# Side-chain recognition between a minibinder and a DUF1259 protein

The target is a DUF1259 domain-containing protein from unclassified Gemmatimonadota.

Target sequence: MTRHRGDVFRTLGLPGRPQGNVAQVSSVLVPGTVTMHGAVLTPALAYGSPINMQMVGPDRTVATGNLAVLGPKVDPVLDTLAAHGITATAAHSHPIGESPTIYYIHFWADGTRADVTHGLRAALDAGR

Starting binder sequence: MSRREEVREALLEAFEEIKRDHDLDEDGELLAKSFLAFLMEAAEENPDVSAEDFAELFRAQVEFYLGQ

Predicted starting complex, target first:
Amino acid sequence: MTRHRGDVFRTLGLPGRPQGNVAQVSSVLVPGTVTMHGAVLTPALAYGSPINMQMVGPDRTVATGNLAVLGPKVDPVLDTLAAHGITATAAHSHPIGESPTIYYIHFWADGTRADVTHGLRAALDAGR
Amino acid sequence: MSRREEVREALLEAFEEIKRDHDLDEDGELLAKSFLAFLMEAAEENPDVSAEDFAELFRAQVEFYLGQ
Repeated sequence: MTRHRGDVFRTLGLPGRPQGNVAQVSSVLVPGTVTMHGAVLTPALAYGSPINMQMVGPDRTVATGNLAVLGPKVDPVLDTLAAHGITATAAHSHPIGESPTIYYIHFWADGTRADVTHGLRAALDAGR
Repeated sequence: MSRREEVREALLEAFEEIKRDHDLDEDGELLAKSFLAFLMEAAEENPDVSAEDFAELFRAQVEFYLGQ
């Protein structure tokens, strides 16, 4: 299973790290600075977009996480996820007083490693 | 124990472990609960993914927001 982590990182074009049996990559899709009640947030606290991947069979990968995006990116991201067969929940903001408002799109992908990583790369691009 | 209860128990156990190992503020708890609810829905539509796999995915997600 560990030899597949390197291929995931290369396909997504992101640095990644293992988390137990899960390969995790992340990206910041929101440009600029996000604040909450006057405090500057860091991506790891509020608006990073983590993707968690796990091999569950010989050529089967599941992936889940959040895509954290600004409002105008919600529809493009949902459309891209759907075009790649990736299940997503309705986007929502958390009522935590952040500025600008951040929307979180939960997703679940299941497929070959190549298909999952290709679809998620496209969704990340759409959310930038 | 039903499949739904098995997954729920595994996710709640992972959440309690995270709370013991880290300080979660109110926003961190809200984000974790939101993702837990999503994974419960994913588990119903993906019956052949183990409860342990869901718990590992949950832990990785929440620890990202804690800076782990």

All structures and binding outcomes described here are predictions from modeled target–binder complexes, not measurements.

## The phenylalanines and the middle of helix 3

The first design edits the binder to Phe38Ser/Phe64Ser. Phe38, in helix 2, rests on the target's Thr89, His106, Phe107 and Trp108; Phe64, in helix 3, lies against its Gln24, Ser26, Gly48 and Pro50. Relative to the starting binder, which is the first incumbent, the pair makes the predicted interaction much weaker. No reliable pose emerges. Serine probably leaves too much surface uncovered, although the loss cannot be divided between the sites.

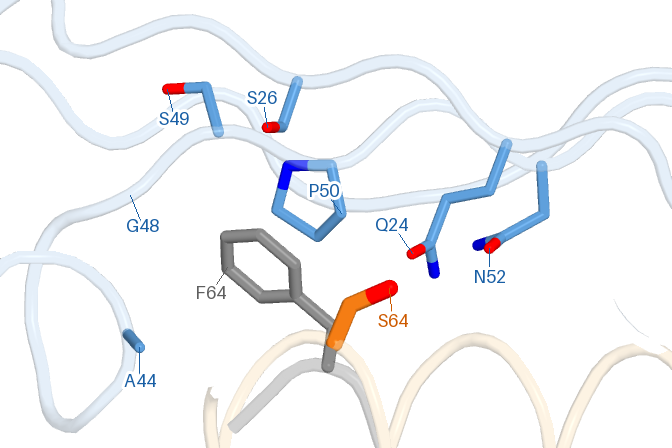
Phe64Ser overlaid on the incumbent's pose near target Gln24, Ser26, Gly48 and Pro50, with the old side chain gray, the new one orange and target residues blue. The close-ups each come from a single predicted structure, whose polar contacts are dashed; only those that persist from model to model count as bonds in the text.

Leu57Gly alters a helix 3 residue that nestles among the target's Val22, Asn52, Thr64 and Trp108. Our model suggests that the edit severely hinders recognition, and it cannot place the binder with confidence. Glycine removes the nonpolar side chain and favors helices poorly, so both packing and backbone stability may suffer.

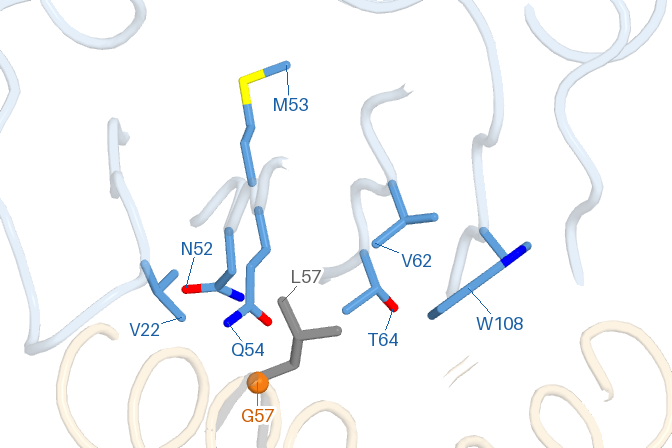
Leu57Gly overlaid on the incumbent's pose, with target Val22, Asn52, Thr64 and Trp108.

Leu57Tyr puts an aromatic ring where the leucine meets those same target residues. The variant's predicted interaction loses a great deal of strength against the incumbent, and its pose is uncertain. A long, rigid phenol may not fit a space that accommodates leucine.

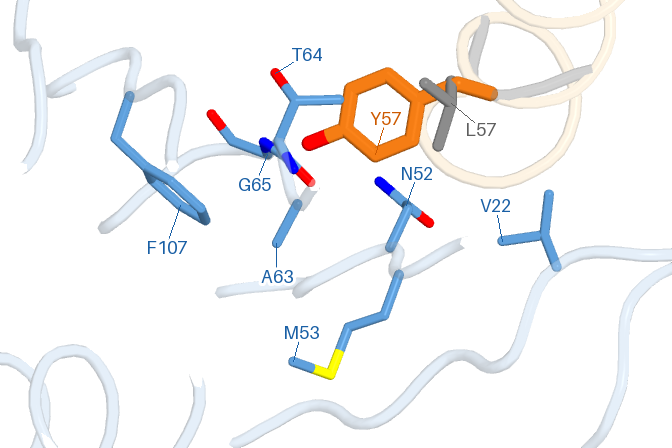
Leu57Tyr overlaid on the incumbent's pose, with target Val22, Asn52, Thr64 and Gly65.

Leu57Glu brings a charge to that spot between the target's Val22 and Trp108. It is predicted to be highly unfavorable for binding, again without a dependable pose. Burying a carboxylate without a compensating charge is costly. Together, these substitutions suggest that the site needs a nonpolar side chain of moderate size.

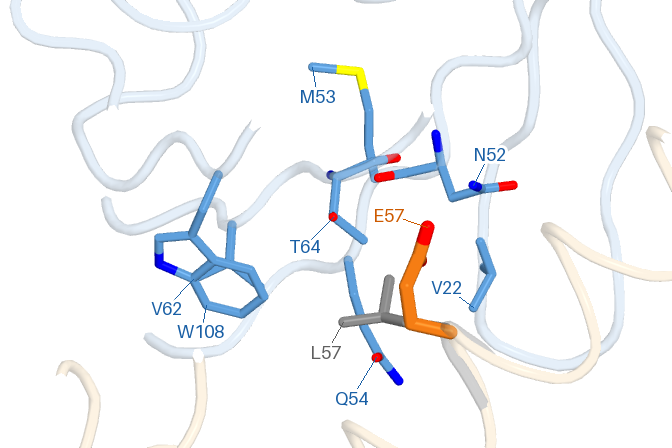
Leu57Glu overlaid on the incumbent's pose, with target Val22, Asn52, Thr64 and Trp108.

## Helix 2 and the adjoining loop

The next design is Phe38Trp/Tyr65Phe. Phe38 covers the target strand around His106, while Tyr65, in helix 3, touches the target's Pro50 and hydrogen-bonds to its Asn66 and Gly48 backbone. Relative to the incumbent, the pair makes the computed interaction far weaker. The complex has no trustworthy arrangement. The larger indole could crowd its site, the missing hydroxyl could cost hydrogen bonds, or both.

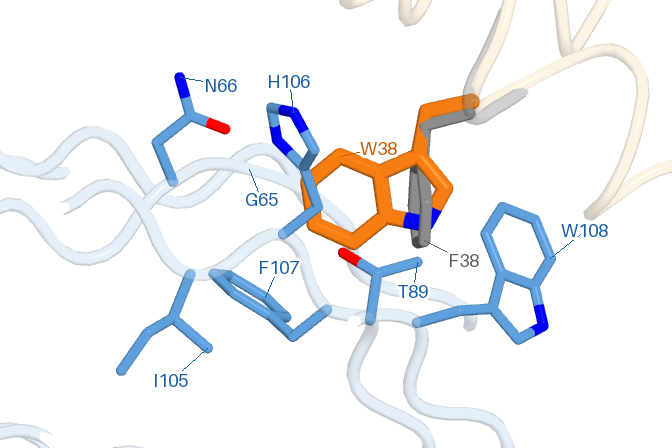
Phe38Trp overlaid on the incumbent's pose, with target Thr89, His106, Phe107 and Trp108.

Phe38Arg replaces only the ring that contacts the target's Thr89, His106, Phe107 and Trp108. Our model suggests that this greatly hinders recognition, yielding no convincing pose. A flexible, charged side chain is probably a poor substitute on this largely aromatic patch. With the serine and tryptophan designs, the result is consistent with a preference for phenylalanine's size and nonpolar character.

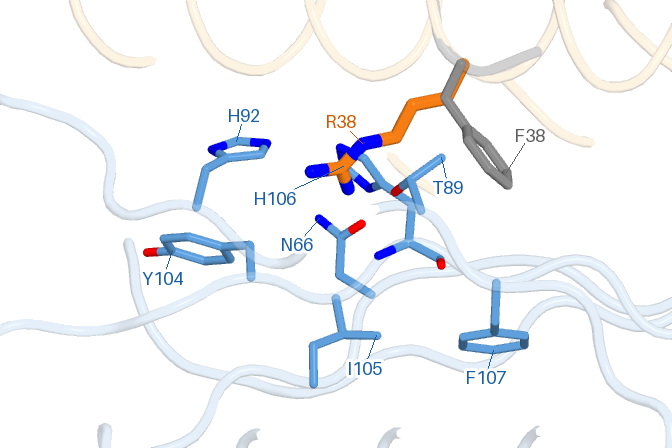
Phe38Arg overlaid on the incumbent's pose, with target Thr89, Tyr104, His106 and Phe107.

Asp48Ala changes a residue in the binder loop between helices 2 and 3 that forms a salt bridge with the target's Arg60. The variant's modeled interaction loses much of the incumbent's strength, and no pose is well supported. Alanine cannot pair with arginine, which suggests that this bridge helps locate the binder, though the aspartate might also shape its own loop.

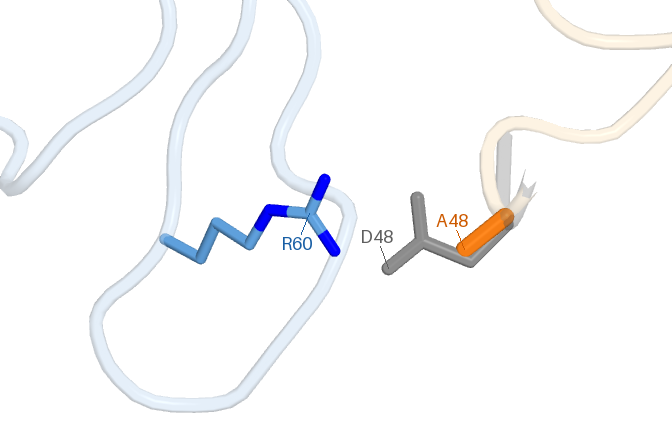
Asp48Ala overlaid on the incumbent's pose, with target Arg60.

Ala42Met lengthens a helix 2 side chain that touches the target's Trp108. The edit is predicted to be highly favorable for binding, and this design becomes the incumbent. Met42 keeps the tryptophan contact and reaches the target's Thr87, although the binder's Leu39 loses touch with target Thr64. The flexible, nonpolar chain probably fills space that alanine leaves open.

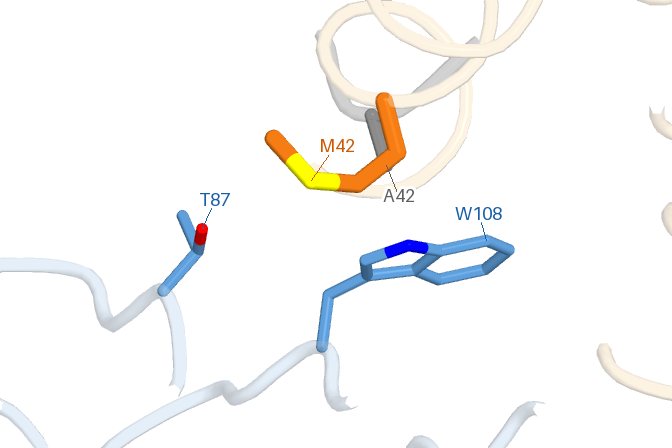
Ala42Met with target Thr87 and Trp108.

Leu30Val/Asn46His follows. In the incumbent, Leu30 of helix 2 leans on the target's His94, and the loop residue Asn46 both packs against and hydrogen-bonds to its Trp108. Relative to the incumbent, the pair makes the predicted interaction stronger, and both edits are carried forward. Val30 and His46 keep the same partners, so the contacts do not explain the gain. An imidazole may sit better against the indole, but neither edit is tested alone.

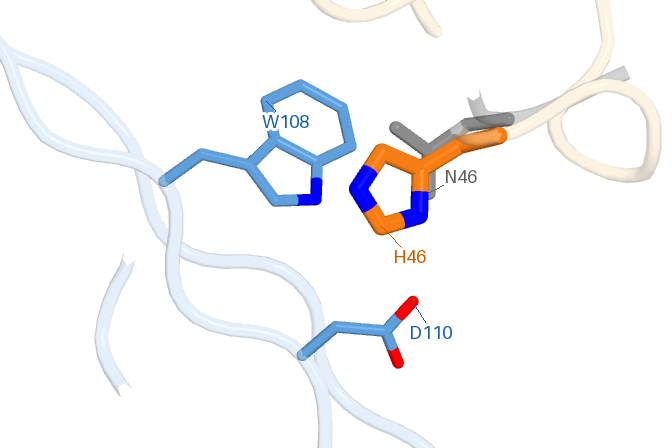
Asn46His with target Trp108 and Asp110.

## The contact face of helix 3

Asp53Thr edits a helix 3 residue that lies against the target's Gln54 and hydrogen-bonds to it. Our model suggests that the edit enhances recognition, and it joins the incumbent. Thr53 keeps the hydrogen bond but not the packing, while the binder's Tyr65 recovers contacts it makes in the starting design, with target Pro50 and the Gly48 backbone. A neutral hydroxyl may serve this uncharged partner at a lower desolvation cost, or the helix may simply settle better.

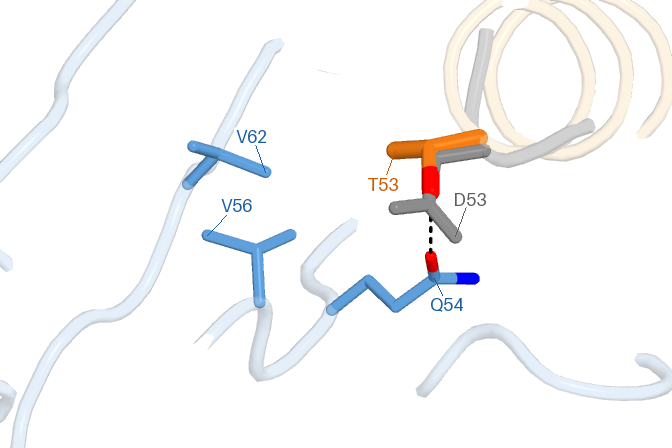
Asp53Thr with target Gln54, Val56 and Val62.

Ala60Trp enlarges a residue that sits against the target's Gln19, Val22 and Asn52 and bonds through its backbone to Gln24. The variant's predicted interaction loses considerable strength against the incumbent. Trp60 retains only the Val22 contact and the backbone bond. The binder's Ser34 gains a hydrogen bond to target His92, but Thr53 and Glu56 lose theirs to target Gln54, and Glu56 also releases target Asn21. The bulky ring probably displaces helix 3.

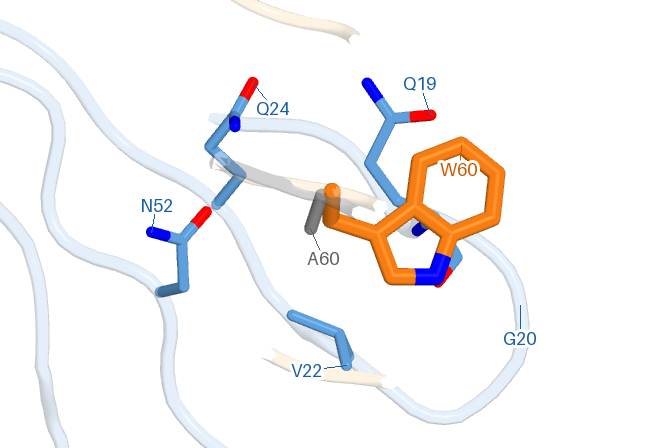
Ala60Trp with target Gln19, Val22, Gln24 and Asn52.

Met42Trp/Tyr65Val changes both helices. Met42 contacts the target's Thr87 and Trp108; Tyr65 packs against its Pro50 and Tyr104 and bonds to Asn66 and the Gly48 backbone. The combination is predicted to be very unfavorable for binding, leaving the pose unresolved. Tryptophan may be too bulky where methionine fits, and valine has neither tyrosine's reach nor its hydroxyl. Either could account for the result.

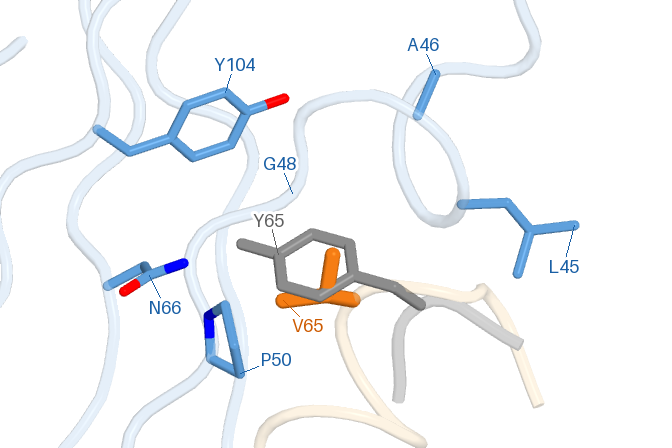
Tyr65Val overlaid on the incumbent's pose, with target Gly48, Pro50, Asn66 and Tyr104.

## Across the two helices and the loop

In Phe35Ile/Phe64Tyr, the first edit replaces a helix 2 ring lying over the target's Thr64, Gly65 and His106, and the second modifies the ring beside its Gln24, Ser26, Gly48 and Pro50. Relative to the incumbent, the pair makes the computed interaction weaker. Tyr64 keeps its neighbors, but Ile35 only grazes target Asn66 and His106. The binder's Leu31 also leaves target Tyr104, and Gln61 loses its bond to target Asn52. The contacts suggest that isoleucine covers the strand less well than a flat ring.

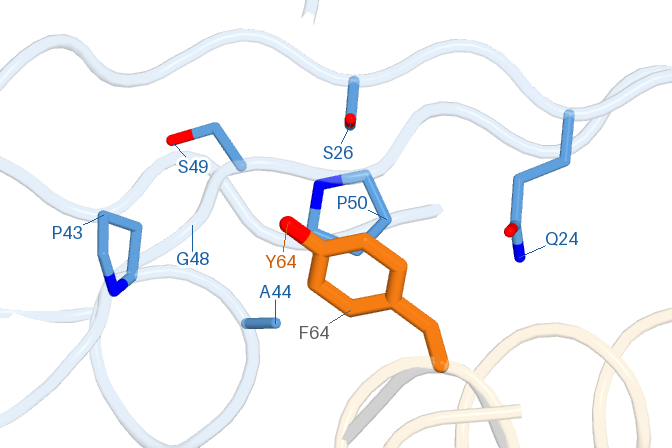
Phe64Tyr with target Gln24, Ser26, Gly48 and Pro50.

Phe35Tyr adds a hydroxyl to the ring over the target's Thr64, Gly65 and His106. Our model suggests that it hinders recognition. Tyr35 stays on Gly65 and His106 and now hydrogen-bonds to Thr64 in place of packing on it. The binder's Gln61 picks up target Pro50 but loses its bond to Asn66. The new bond may not repay the cost of burying a hydroxyl, so this site seems to prefer a ring that is wholly nonpolar.

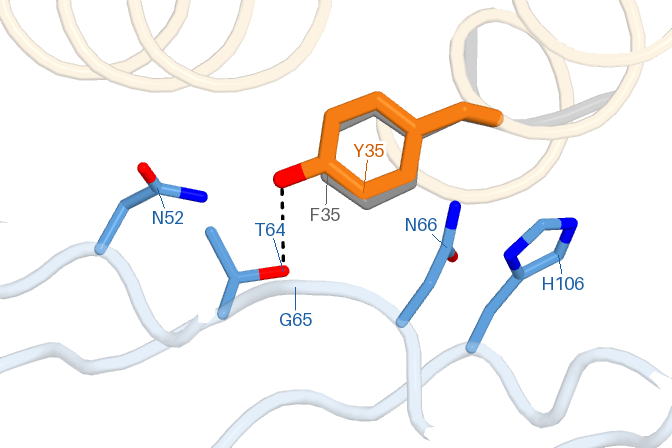
Phe35Tyr with target Thr64, Gly65, Asn66 and His106.

Phe64Tyr now appears alone, at the ring contacting the target's Gln24, Ser26, Gly48 and Pro50. The variant's predicted interaction keeps about the strength of the incumbent, which stays in place. Tyr64 preserves those contacts and adds target Ala44, so there appears to be room for a hydroxyl but little reward. This points to Phe35Ile as the likely liability in the earlier pair.

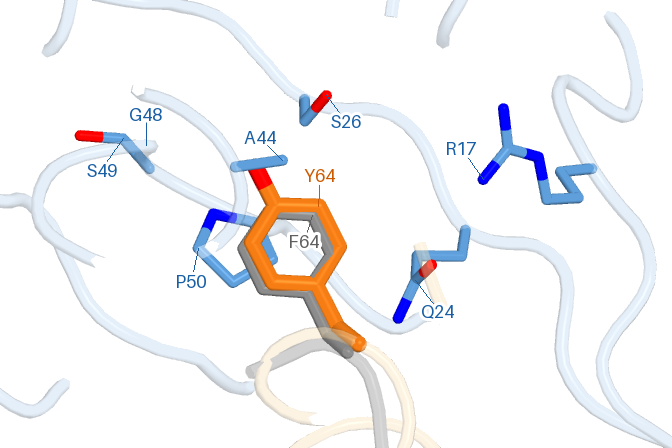
Phe64Tyr with target Gln24, Ser26, Ala44, Gly48 and Pro50.

His46Phe/Phe54His alters two binder residues that pack against the target's Trp108: His46 in the loop, which also hydrogen-bonds to it, and Phe54 in helix 3. The exchange is predicted to be strongly unfavorable for binding, and no credible pose results. Phenylalanine's side chain cannot make the hydrogen bond available to asparagine or histidine at position 46, while histidine makes position 54 more polar. Their separate effects remain unknown.

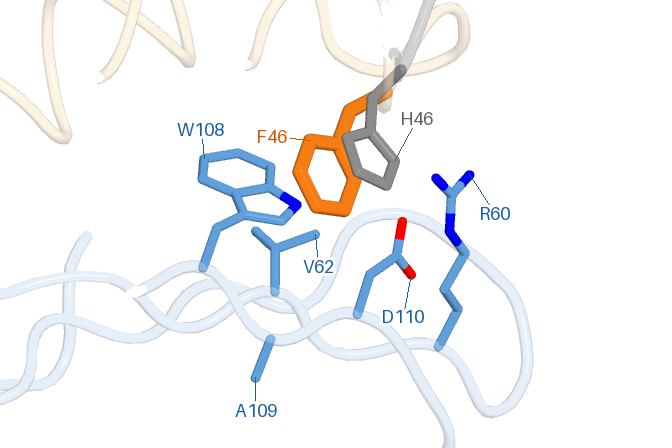
His46Phe overlaid on the incumbent's pose, with target Arg60, Trp108 and Asp110.

Asp27Glu/Leu57Ile makes two conservative edits. Asp27, in helix 2, touches the target's His94 and Ile96, and Leu57 touches its Val22, Asn52, Thr64 and Trp108. Relative to the incumbent, the pair makes the predicted interaction weaker. Glu27 trades His94 for target Met36, and Ile57 retains only Thr64. The binder's Ser34 gains a bond to target His92, but Leu39, Gln61 and Tyr65 lose contacts with target Trp108, Gly65 and Gly48, respectively. Branching close to the backbone may keep isoleucine from filling leucine's space, although Glu27 could share the responsibility.

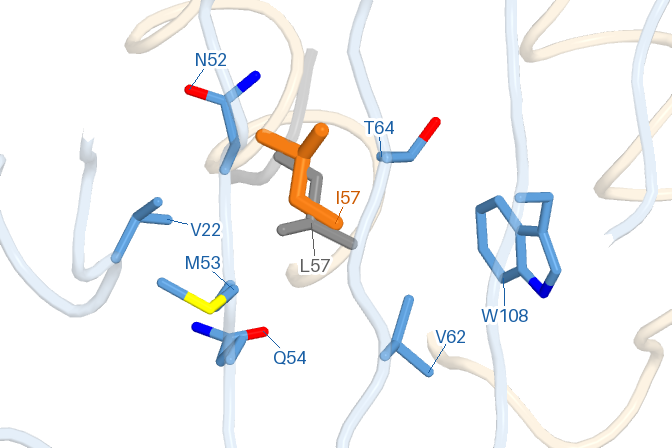
Leu57Ile with target Val22, Asn52, Thr64 and Trp108.

Glu63Leu replaces a helix 3 residue that hydrogen-bonds to the target's Gln19. Our model suggests that it has no clear effect on recognition, and the incumbent is kept. Leu63 packs against Gln19 instead, while the binder's Tyr65 loses its contacts with target Pro50 and the Gly48 backbone. The new packing may offset those losses, or these contacts may contribute little.

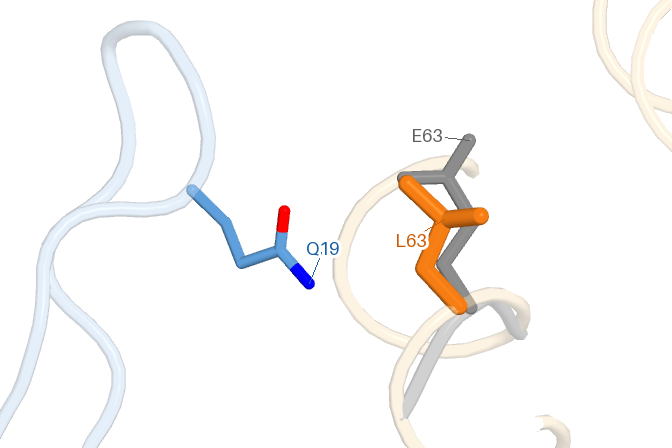
Glu63Leu with target Gln19.

## What the target asks of a binder

The best design carries Leu30Val/Ala42Met/Asn46His/Asp53Thr. Its modeled interface is confident, and it is predicted to bind far better than the starting binder.

Final binder sequence: MSRREEVREALLEAFEEIKRDHDLDEDGEVLAKSFLAFLMEMAEEHPDVSAETFAELFRAQVEFYLGQ

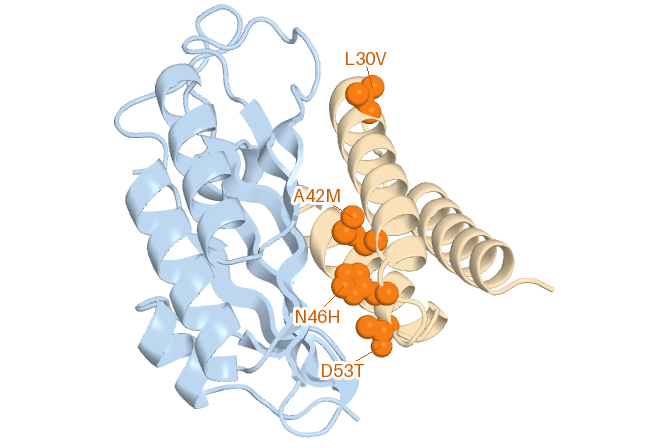
The whole final complex, with the target pale blue, the binder pale orange and the side chains that differ from the start as orange spheres.

The predictions favor close packing around the target's Trp108, supplied by the binder's Phe38, Leu39, Met42, His46, Val49, Phe54 and Leu57. Position 42 benefits from a flexible nonpolar chain that reaches target Thr87. Position 57 is best served by leucine, and positions 35 and 38 by phenylalanine over the strands bearing target Thr64 and His106. Position 60 should stay small, whereas position 64 accepts phenylalanine or tyrosine beside target Pro50.

Around this core, the predictions favor aspartate at binder position 48 opposite target Arg60, and threonine at 53 opposite target Gln54. Val30 and His46 are supported as a pair. Tyr65 is worth retaining, though its replacements are seen only alongside other edits, and position 63 tolerates glutamate or leucine.

The changes to avoid are charge at binder positions 38 and 57, glycine or tyrosine at 57, a hydroxyl at 35, a bulky ring at 60 and removal of the acid at 48. In these models, added bulk helps only where there appears to be room for it, and a new hydrogen bond does not guarantee a better interface.